# A nanobody against a GatB/YqeY domain protein

An aspartate sits in a loop between helices, offering a negative charge beside a patch of methionine, leucine and isoleucine. It belongs to the target, a GatB/YqeY domain-containing protein from Bacillota. All structures and binding effects here are computed estimates, and none is measured.

Target: MDIEKITGELERSGKADKLRELADSEDCRALGAMLDAATVAKAVASGDSSAIGGILRQVLSTEEGKRVAQKINEAMK

Starting nanobody: QVQLQESGGGSVQAGGSLKLSCAASGRSLSDYVMGWFRQAPGQDREFVATILRGGVTFYADSVKGRFTISRDNAKNTGYLQMNSLKPEDTAVYYCAASRLLVTTRAENFDYWGQGTQVTVSS

A model of the two together, with the target as the first chain:
Amino acid sequence: MDIEKITGELERSGKADKLRELADSEDCRALGAMLDAATVAKAVASGDSSAIGGILRQVLSTEEGKRVAQKINEAMK
Amino acid sequence: QVQLQESGGGSVQAGGSLKLSCAASGRSLSDYVMGWFRQAPGQDREFVATILRGGVTFYADSVKGRFTISRDNAKNTGYLQMNSLKPEDTAVYYCAASRLLVTTRAENFDYWGQGTQVTVSS
């Protein structure tokens, strides 16, 4: 995944500020406290799509995760 | 709050199989990430496998393809199926539970069983 391309597209669309604000939110901090960053980073770095998908399902099962997903969806409109 | 008790350990020759069980009481295992760890004499405790609440699994590279973690929430019991056992698998095996959503590190598990010995002879 080309991070620089994705970041450029978000800045051009005007959505980067909204997403940065969400990243600092109480819900994102609560989600971070429920996740082992080393385990998540290993799954992402290895490109293990099954593990990444499973982690996302776990996050979306929480109220914090549902709120964050909804806010991302609204920001991307 | 959750109490964990392992069973199913024992002695087996290399190439054999064992199935460990982890019976939970006090609370439902469905509320936790469950994991298996092992400790050989003179070694640090080693991650073996974890299963997330949604069923996604992680394995140590040393056991991948040979071991399978699972659980049965109706019986409130977790399992570790161990196939193609090797002498280096000899250790005390512990089941553990965590309130996190995702982890493979022992320091993030709050609840531990007493351990069950697995011995694999050559």
């Amino acid at each position: 995944m080309d991070i620089e391309k994705i970041t450029g597209e978000l800045e051009r669309s005007g959505k980067a500020d909204k997403l940065r604000e969400l990243a600092d939110s109480e819900d994102c901090r609560a989600l971070g406290a429920m996740l082992d960053a080393a385990t998540v980073a290993k799954a992402v770095a290895s490109g293990d799509s099954s593990a990444i998908g499973g982690i996302l399902r776990q996050v979306l099962s929480t109220e914090e995760g549902k709120r964050v997903a909804q806010k991302i969806n609204e920001a991307m409109k | 709050q959750v109490q964990l008790q392992e069973s199913g350990g024992g002695s087996v020759q290399a190439g054999g199989s064992l199935k460990l069980s982890c019976a939970a009481s006090g609370r439902s295992l469905s509320d936790y990430v469950m994991g298996w760890f092992r400790q050989a004499p003179g070694q640090d405790r080693e991650f073996v496998a974890t299963i997330l609440r949604g069923g996604v699994t992680f394995y140590a590279d040393s056991v991948k393809g040979r071991f399978t973690i699972s659980r049965d929430n109706a019986k409130n019991t977790g399992y570790l199926q161990m196939n193609s056992l090797k002498p280096e698998d000899t250790a005390v095996y512990y089941c553990a539970a965590s309130r996190l959503l995702v982890t493979t590190r022992a320091e993030n598990f709050d609840y531990w069983g007493q351990g069950t010995q697995v011995t694999v002879s050559s």

Numbering runs sequentially along each chain, without an antibody scheme. The binder's CDR3 loop lies along target residues Met34 to Thr39, while CDR2 faces the helix carrying target Ala51 and Gln58. Each trial changes binder residues in the working design, the best so far, and is compared with it.

## CDR3 and its CDR2 neighbours

Problem: Binder Arg53 grazes target Gln58. Binder Leu101 packs against target Met34, Leu35, Val59 and Thr62, with a backbone hydrogen bond to Met34. What do R53N and L101V do?

Solution: Predicted affinity decreases, and no reliable pose emerges. Valine may be too short for this hydrophobic patch, but its effect cannot be separated from the asparagine's.

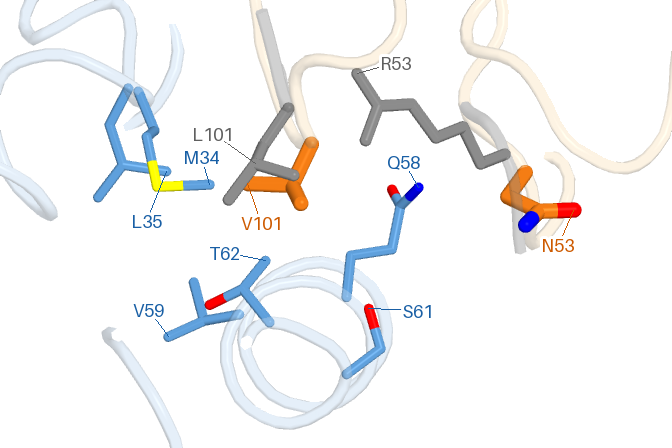
L101V and R53N near target Met34, Leu35 and Gln58, with old side chains gray, new ones orange and target residues blue. These views use one predicted model apiece and draw its polar contacts as dashes; a bond that most other predictions lack is treated as absent in the text.

Problem: What about L101I alone, at the leucine that touches target Met34, Leu35, Val59 and Thr62?

Solution: Predicted affinity is about the same, and leucine stays. Isoleucine loses Thr62 but keeps the other packing and the backbone bond, so a hydrophobic side chain of equal size seems to serve.

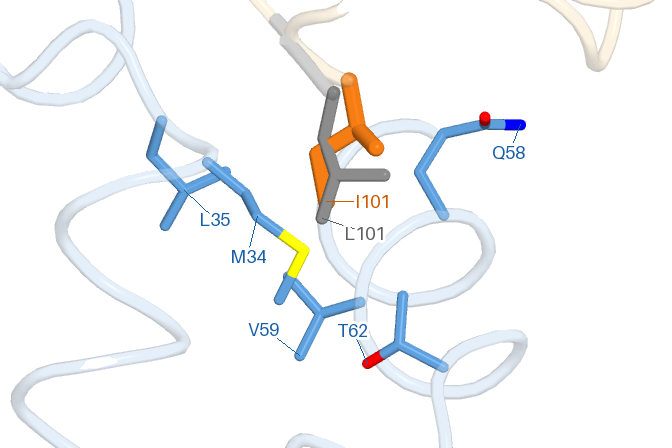
L101I beside target Met34, Leu35, Val59 and Thr62.

Problem: Binder Leu100 rests on target Met34, and binder Thr103 packs and hydrogen-bonds with target Asp36. How do L100P and T103E fare?

Solution: The variant is predicted to bind worse, with no dependable placement. Proline restricts the backbone and glutamate brings a negative charge toward Asp36. Either could be responsible.

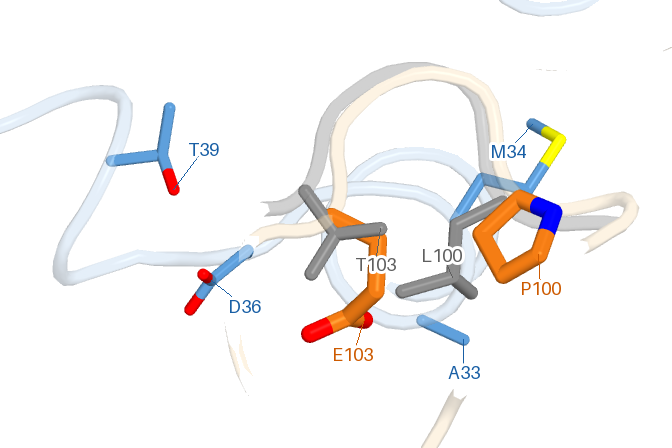
L100P and T103E near target Met34 and Asp36.

Problem: What if L101I, on the target's hydrophobic patch, accompanies T103Y, which replaces a hydrogen-bond partner of target Asp36?

Solution: Predicted affinity decreases and the pose becomes uncertain. Since L101I alone is tolerated, suspicion falls on tyrosine, whose ring probably holds its hydroxyl too far out to replace threonine's.

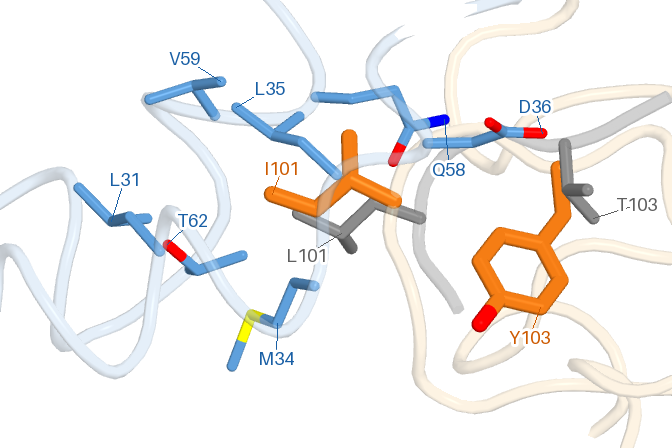
L101I and T103Y near target Met34, Leu35 and Asp36.

Problem: Binder Leu52 packs on target Gln58, binder Arg53 grazes it, and binder Arg105 forms a salt bridge with target Asp36. What follows from L52E, R53L and R105Q?

Solution: This design is predicted to bind worse and has no trustworthy pose. It removes positive charges and puts an acid at a packing position, but no single cause can be identified.

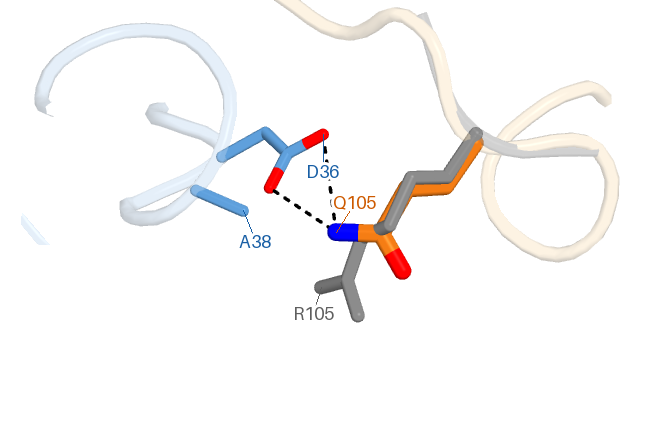
R105Q beside target Asp36 and Ala38.

## The target loop from Met34 to Asp36

Problem: Binder Leu100 touches target Met34, and binder Arg105 pairs with target Asp36. What happens with L100M and R105K?

Solution: Predicted affinity increases, and both changes enter the working design. Met100 reaches target Leu35 as well as Met34, Lys105 keeps the salt bridge, and binder Val102 gains a backbone hydrogen bond with Met34. Methionine's flexible chain may settle more fully against the loop.

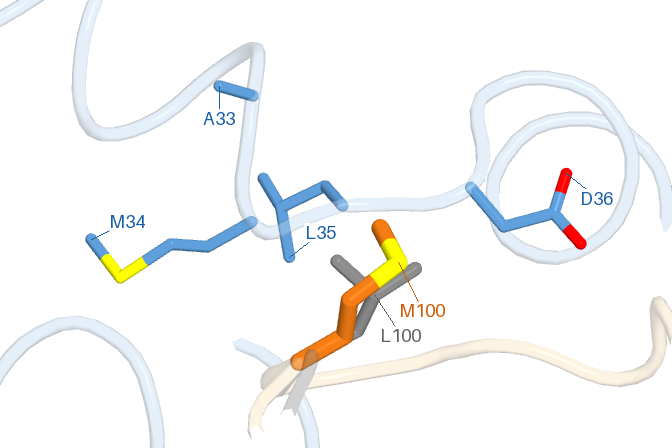
L100M beside target Met34, Leu35 and Asp36.

Problem: Binder Met100 now packs on target Met34 and Leu35. What does M100L do with Lys105 left in place?

Solution: The variant is predicted to bind worse. Leucine touches only Met34, suggesting that methionine's extra reach helps in this setting.

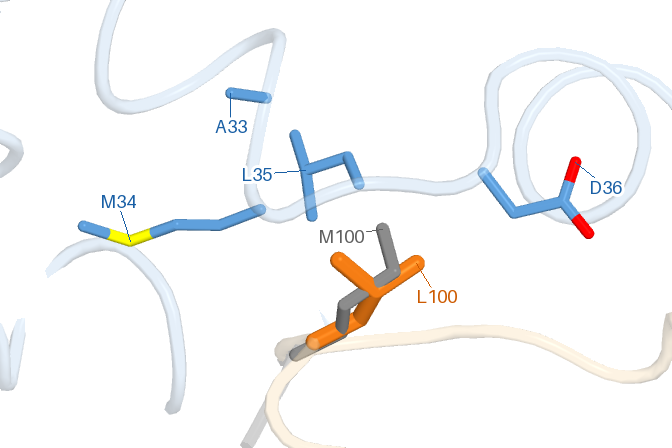
M100L beside target Met34 and Leu35.

Problem: Binder Phe58 packs on target Thr39 and Ala51. What if F58Y joins M100L and K105R, at the residues touching target Met34, Leu35 and Asp36?

Solution: Predicted affinity decreases sharply, with no convincing pose. This is the starting sequence plus Tyr58, so the added hydroxyl may fit poorly, although the comparison also includes undoing the earlier gain.

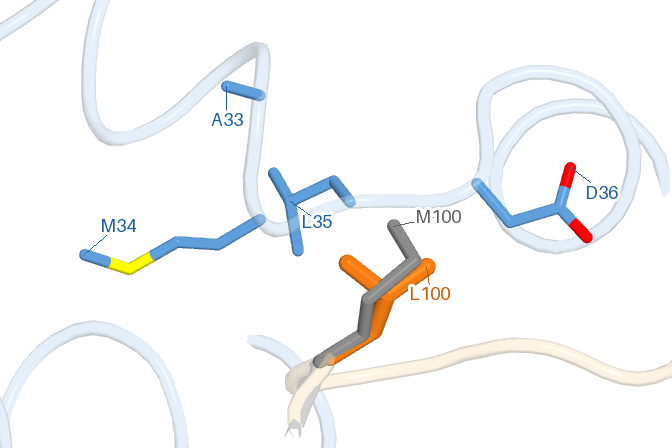
M100L near target Ala33, Met34, Leu35 and Asp36.

Problem: Binder Thr104 packs and hydrogen-bonds with target Thr39, while its backbone bonds to target Asp36. How does T104V compare?

Solution: It is predicted to bind worse. The backbone bond survives, but the Thr39 contacts disappear. Valine has nearly threonine's shape, so the missing hydroxyl is the likely reason.

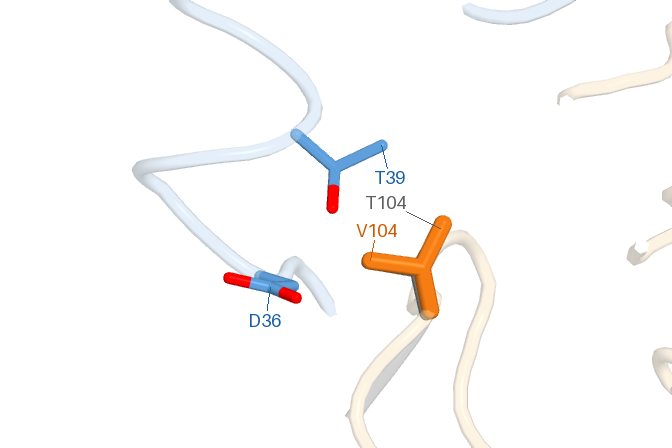
T104V beside target Asp36 and Thr39.

## CDR2, the facing helix and the flanking loops

Problem: In the working design, binder Leu52 only brushes target Ile55. What does L52I bring?

Solution: Predicted affinity increases, and Ile52 is kept. It lightly touches target Gly54, Ile55 and Gln58. Binder Arg53 gains a backbone hydrogen bond to Gln58, and binder Leu101 now packs there too. Meanwhile binder Val56 leaves target Gly54, and binder Val102 loses its bond to target Met34. Branching nearer the backbone may reposition the loops around Gln58.

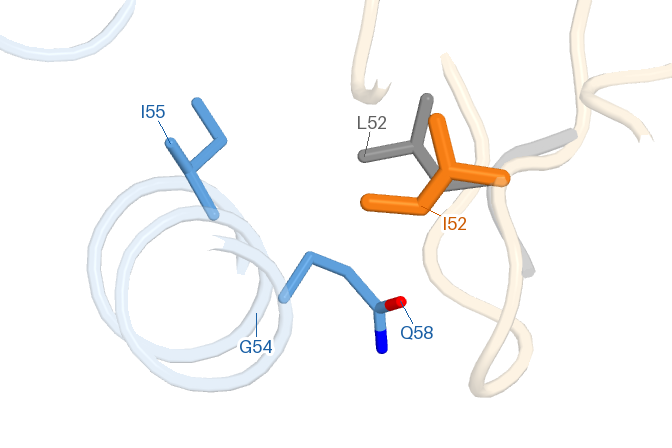
L52I beside target Gly54, Ile55 and Gln58.

Problem: Binder Asp31 in CDR1 has no steady contact, Met100 now packs on target Met34, Leu35 and Asp36, and Lys105 forms a salt bridge with that aspartate. What do D31S, M100L and K105T do?

Solution: The design is predicted to bind better, and all three carry forward. Ser31 makes no steady contact, Leu100 keeps Met34 and Asp36, and Thr105 hydrogen-bonds to Asp36. A salt bridge between binder Asp61 and target Lys42 also disappears. These contacts do not explain the gain, but Asp36 apparently needs no positive partner.

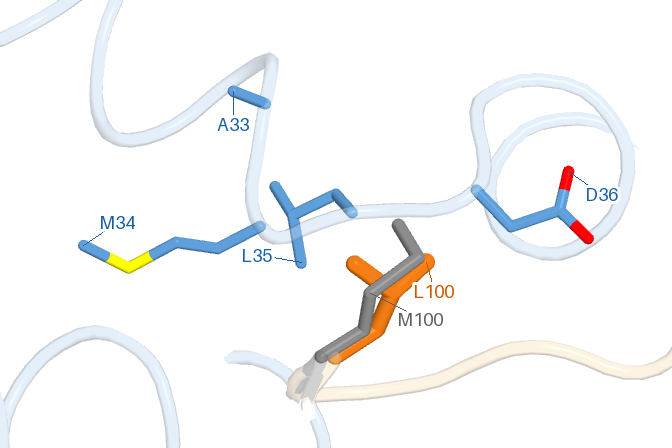
M100L beside target Met34, Leu35 and Asp36.

Problem: Binder Val33 has no steady target contact, while Ile52 skims target Gly54, Ile55 and Gln58. What comes of V33T with I52L?

Solution: Predicted affinity decreases greatly. Thr33 also lacks steady contact. Leu52 packs on Gln58 and binder Val56 returns to target Gly54, but the Arg53 backbone bond and Leu101 packing at Gln58 vanish. This fits a positioning role for Ile52, though V33T may contribute.

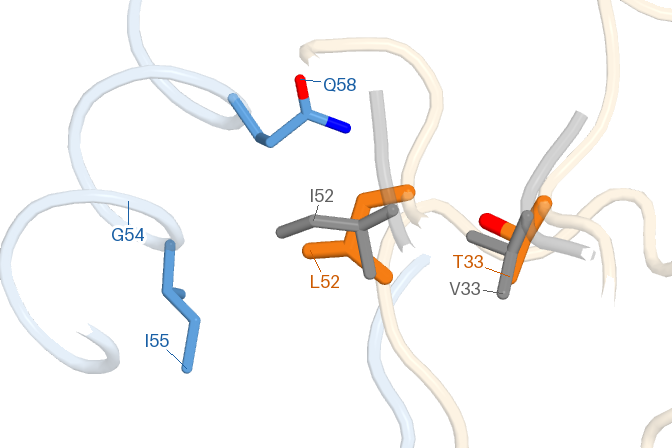
I52L and V33T, shown with target Gly54, Ile55 and Gln58.

Problem: Binder Val56 touches target Ala51, Phe58 touches target Thr39 and Ala51, and Leu100 touches target Met34 and Asp36. How do V56R, F58M and L100I fare?

Solution: The variant is predicted to bind far worse and has no reliable pose. A long charged chain and the loss of a ring could both disturb packing around Ala51, and Ile100 may share the blame.

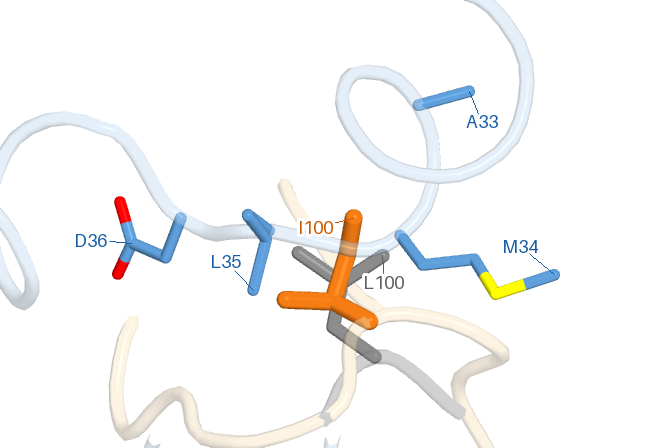
L100I beside target Met34, Leu35 and Asp36.

Problem: Binder Gly54 scarcely touches target Gln58. What happens when G54T gives it a side chain?

Solution: Predicted affinity decreases. Thr54 hydrogen-bonds to the backbone of target Gly54 and packs on target Arg57 and Gln58, while binder Ile52 packs on target Ile55. However, binder Arg53 loses its backbone bond to Gln58. Glycine may permit a loop shape worth more than the added contacts.

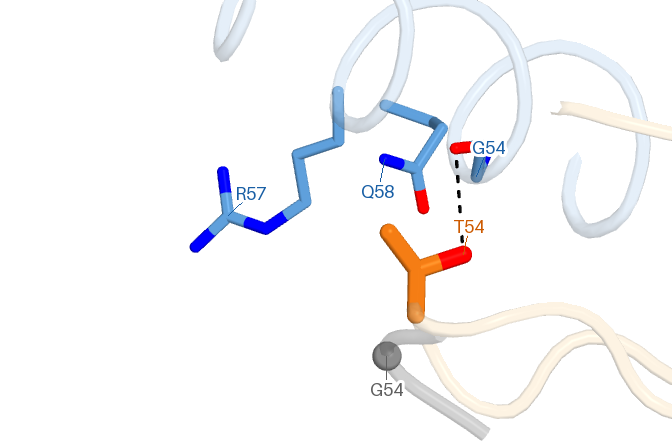
G54T beside target Gly54, Arg57 and Gln58.

Problem: Binder Ile52 skims the target's Gln58 helix, Val56 packs on target Ala51, and Thr104 hydrogen-bonds with target Asp36 and Thr39. What about I52N, V56I and T104I?

Solution: The result is a large decrease in predicted affinity. Asn52 packs on Gln58 and Ile56 on target Gly54. Ile104 keeps its packing and backbone bond at Thr39 but loses the other hydrogen bonds. The Arg53 backbone bond and Leu101 packing at Gln58 also go, so several losses probably add up.

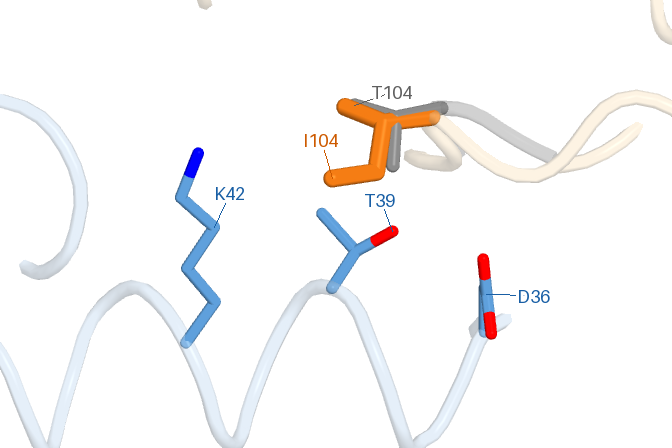
T104I beside target Asp36, Thr39 and Lys42.

Problem: Binder Phe58 lies against target Thr39 and Ala51. What does F58V do alone?

Solution: This design is predicted to bind much worse. Valine makes no steady contact, binder Arg53 loses its backbone bond to target Gln58, and binder Val102 leaves target Leu35. The ring seems to fill a space that steadies both loops.

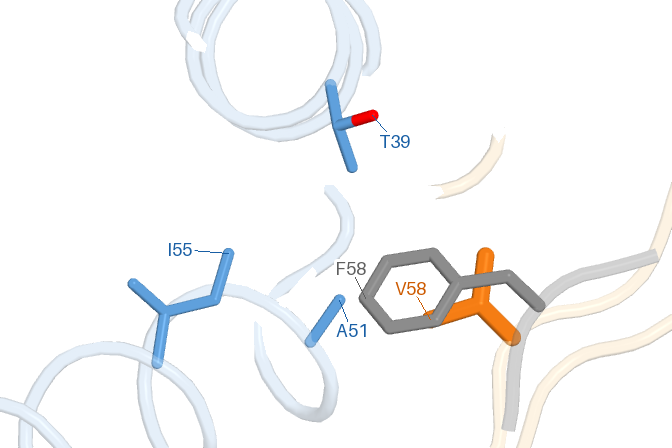
F58V near target Thr39, Ala51 and Ile55.

Problem: Binder Gly54 grazes target Gln58, Val56 meets target Ala51, and Thr104 bonds to target Asp36 and Thr39. What follows from G54H, V56Q and T104Y?

Solution: Predicted affinity decreases steeply, leaving no credible pose. Every replacement is larger, so crowding is plausible, though no change is isolated.

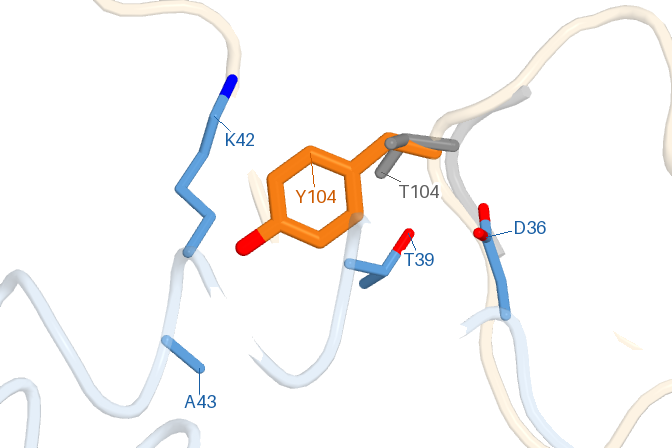
T104Y near target Asp36, Thr39 and Lys42.

## The patch between Met34 and Gln58

Problem: Binder Arg53 hydrogen-bonds to target Gln58, Leu100 packs on target Met34 and Asp36, and Leu101 spans the hydrophobic patch. How do R53Y, L100F and L101I compare?

Solution: The variant is predicted to bind far worse, and its placement is uncertain. L101I is tolerated in the starting design, so the new rings are likelier causes, perhaps through crowding or lost bonding to Gln58.

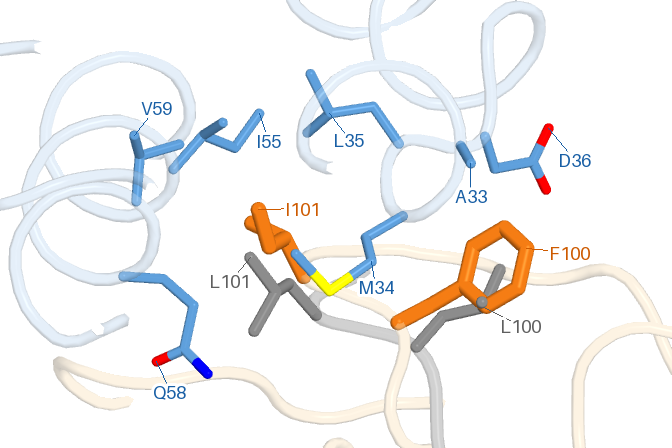
L100F and L101I near target Met34, Leu35 and Gln58.

Problem: Binder Leu101 packs on target Met34, Leu35, Gln58, Val59 and Thr62, and its backbone bonds to Met34. What does L101T do?

Solution: Predicted affinity decreases greatly, with no dependable pose. Threonine is shorter and polar, so it probably underfills the patch and places a hydroxyl among nonpolar groups.

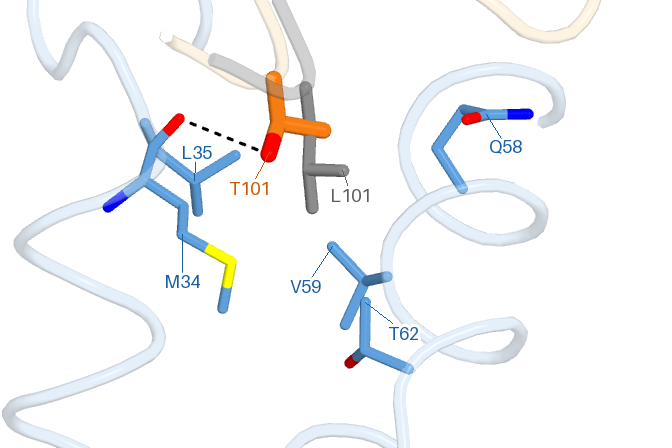
L101T beside target Met34, Leu35, Val59 and Thr62.

## What the target wants from a binder

The best design overall differs from the start by D31S, L52I and R105T. It is predicted to bind far better, with moderate confidence in the modelled interface.

Final nanobody: QVQLQESGGGSVQAGGSLKLSCAASGRSLSSYVMGWFRQAPGQDREFVATIIRGGVTFYADSVKGRFTISRDNAKNTGYLQMNSLKPEDTAVYYCAASRLLVTTTAENFDYWGQGTQVTVSS

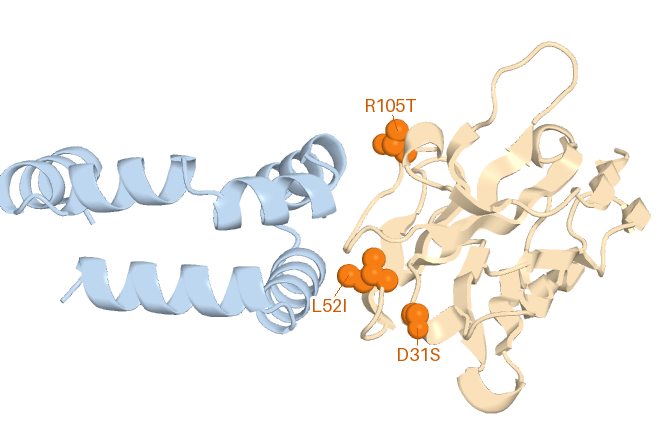
The final complex, with the target pale blue, the binder pale orange and side chains that differ from the start as orange spheres.

In CDR3, the predictions favor a leucine-sized hydrophobic side chain at binder position 101, set among target Met34, Leu35 and Val59. Binder Val102 adds packing on target Leu35 and Ile55, and both binder residues make backbone bonds to the target loop. Position 100 takes leucine or methionine, depending on the rest of the sequence. Threonines at 103 to 105 offer compact hydrogen-bond partners to target Asp36 and Thr39, and a salt bridge appears optional.

In CDR2, the predictions favor Ile52 and Gly54, which seem to position Arg53 against target Gln58, along with Phe58 against target Thr39 and Ala51, beside the binder's Val56.

They argue against a small polar residue at binder position 101, a small side chain at 58, threonine at 54 and removing the hydroxyl at 104. Bulky rings at 100, 103 and 104 also look unfavorable, though they appear only alongside other changes.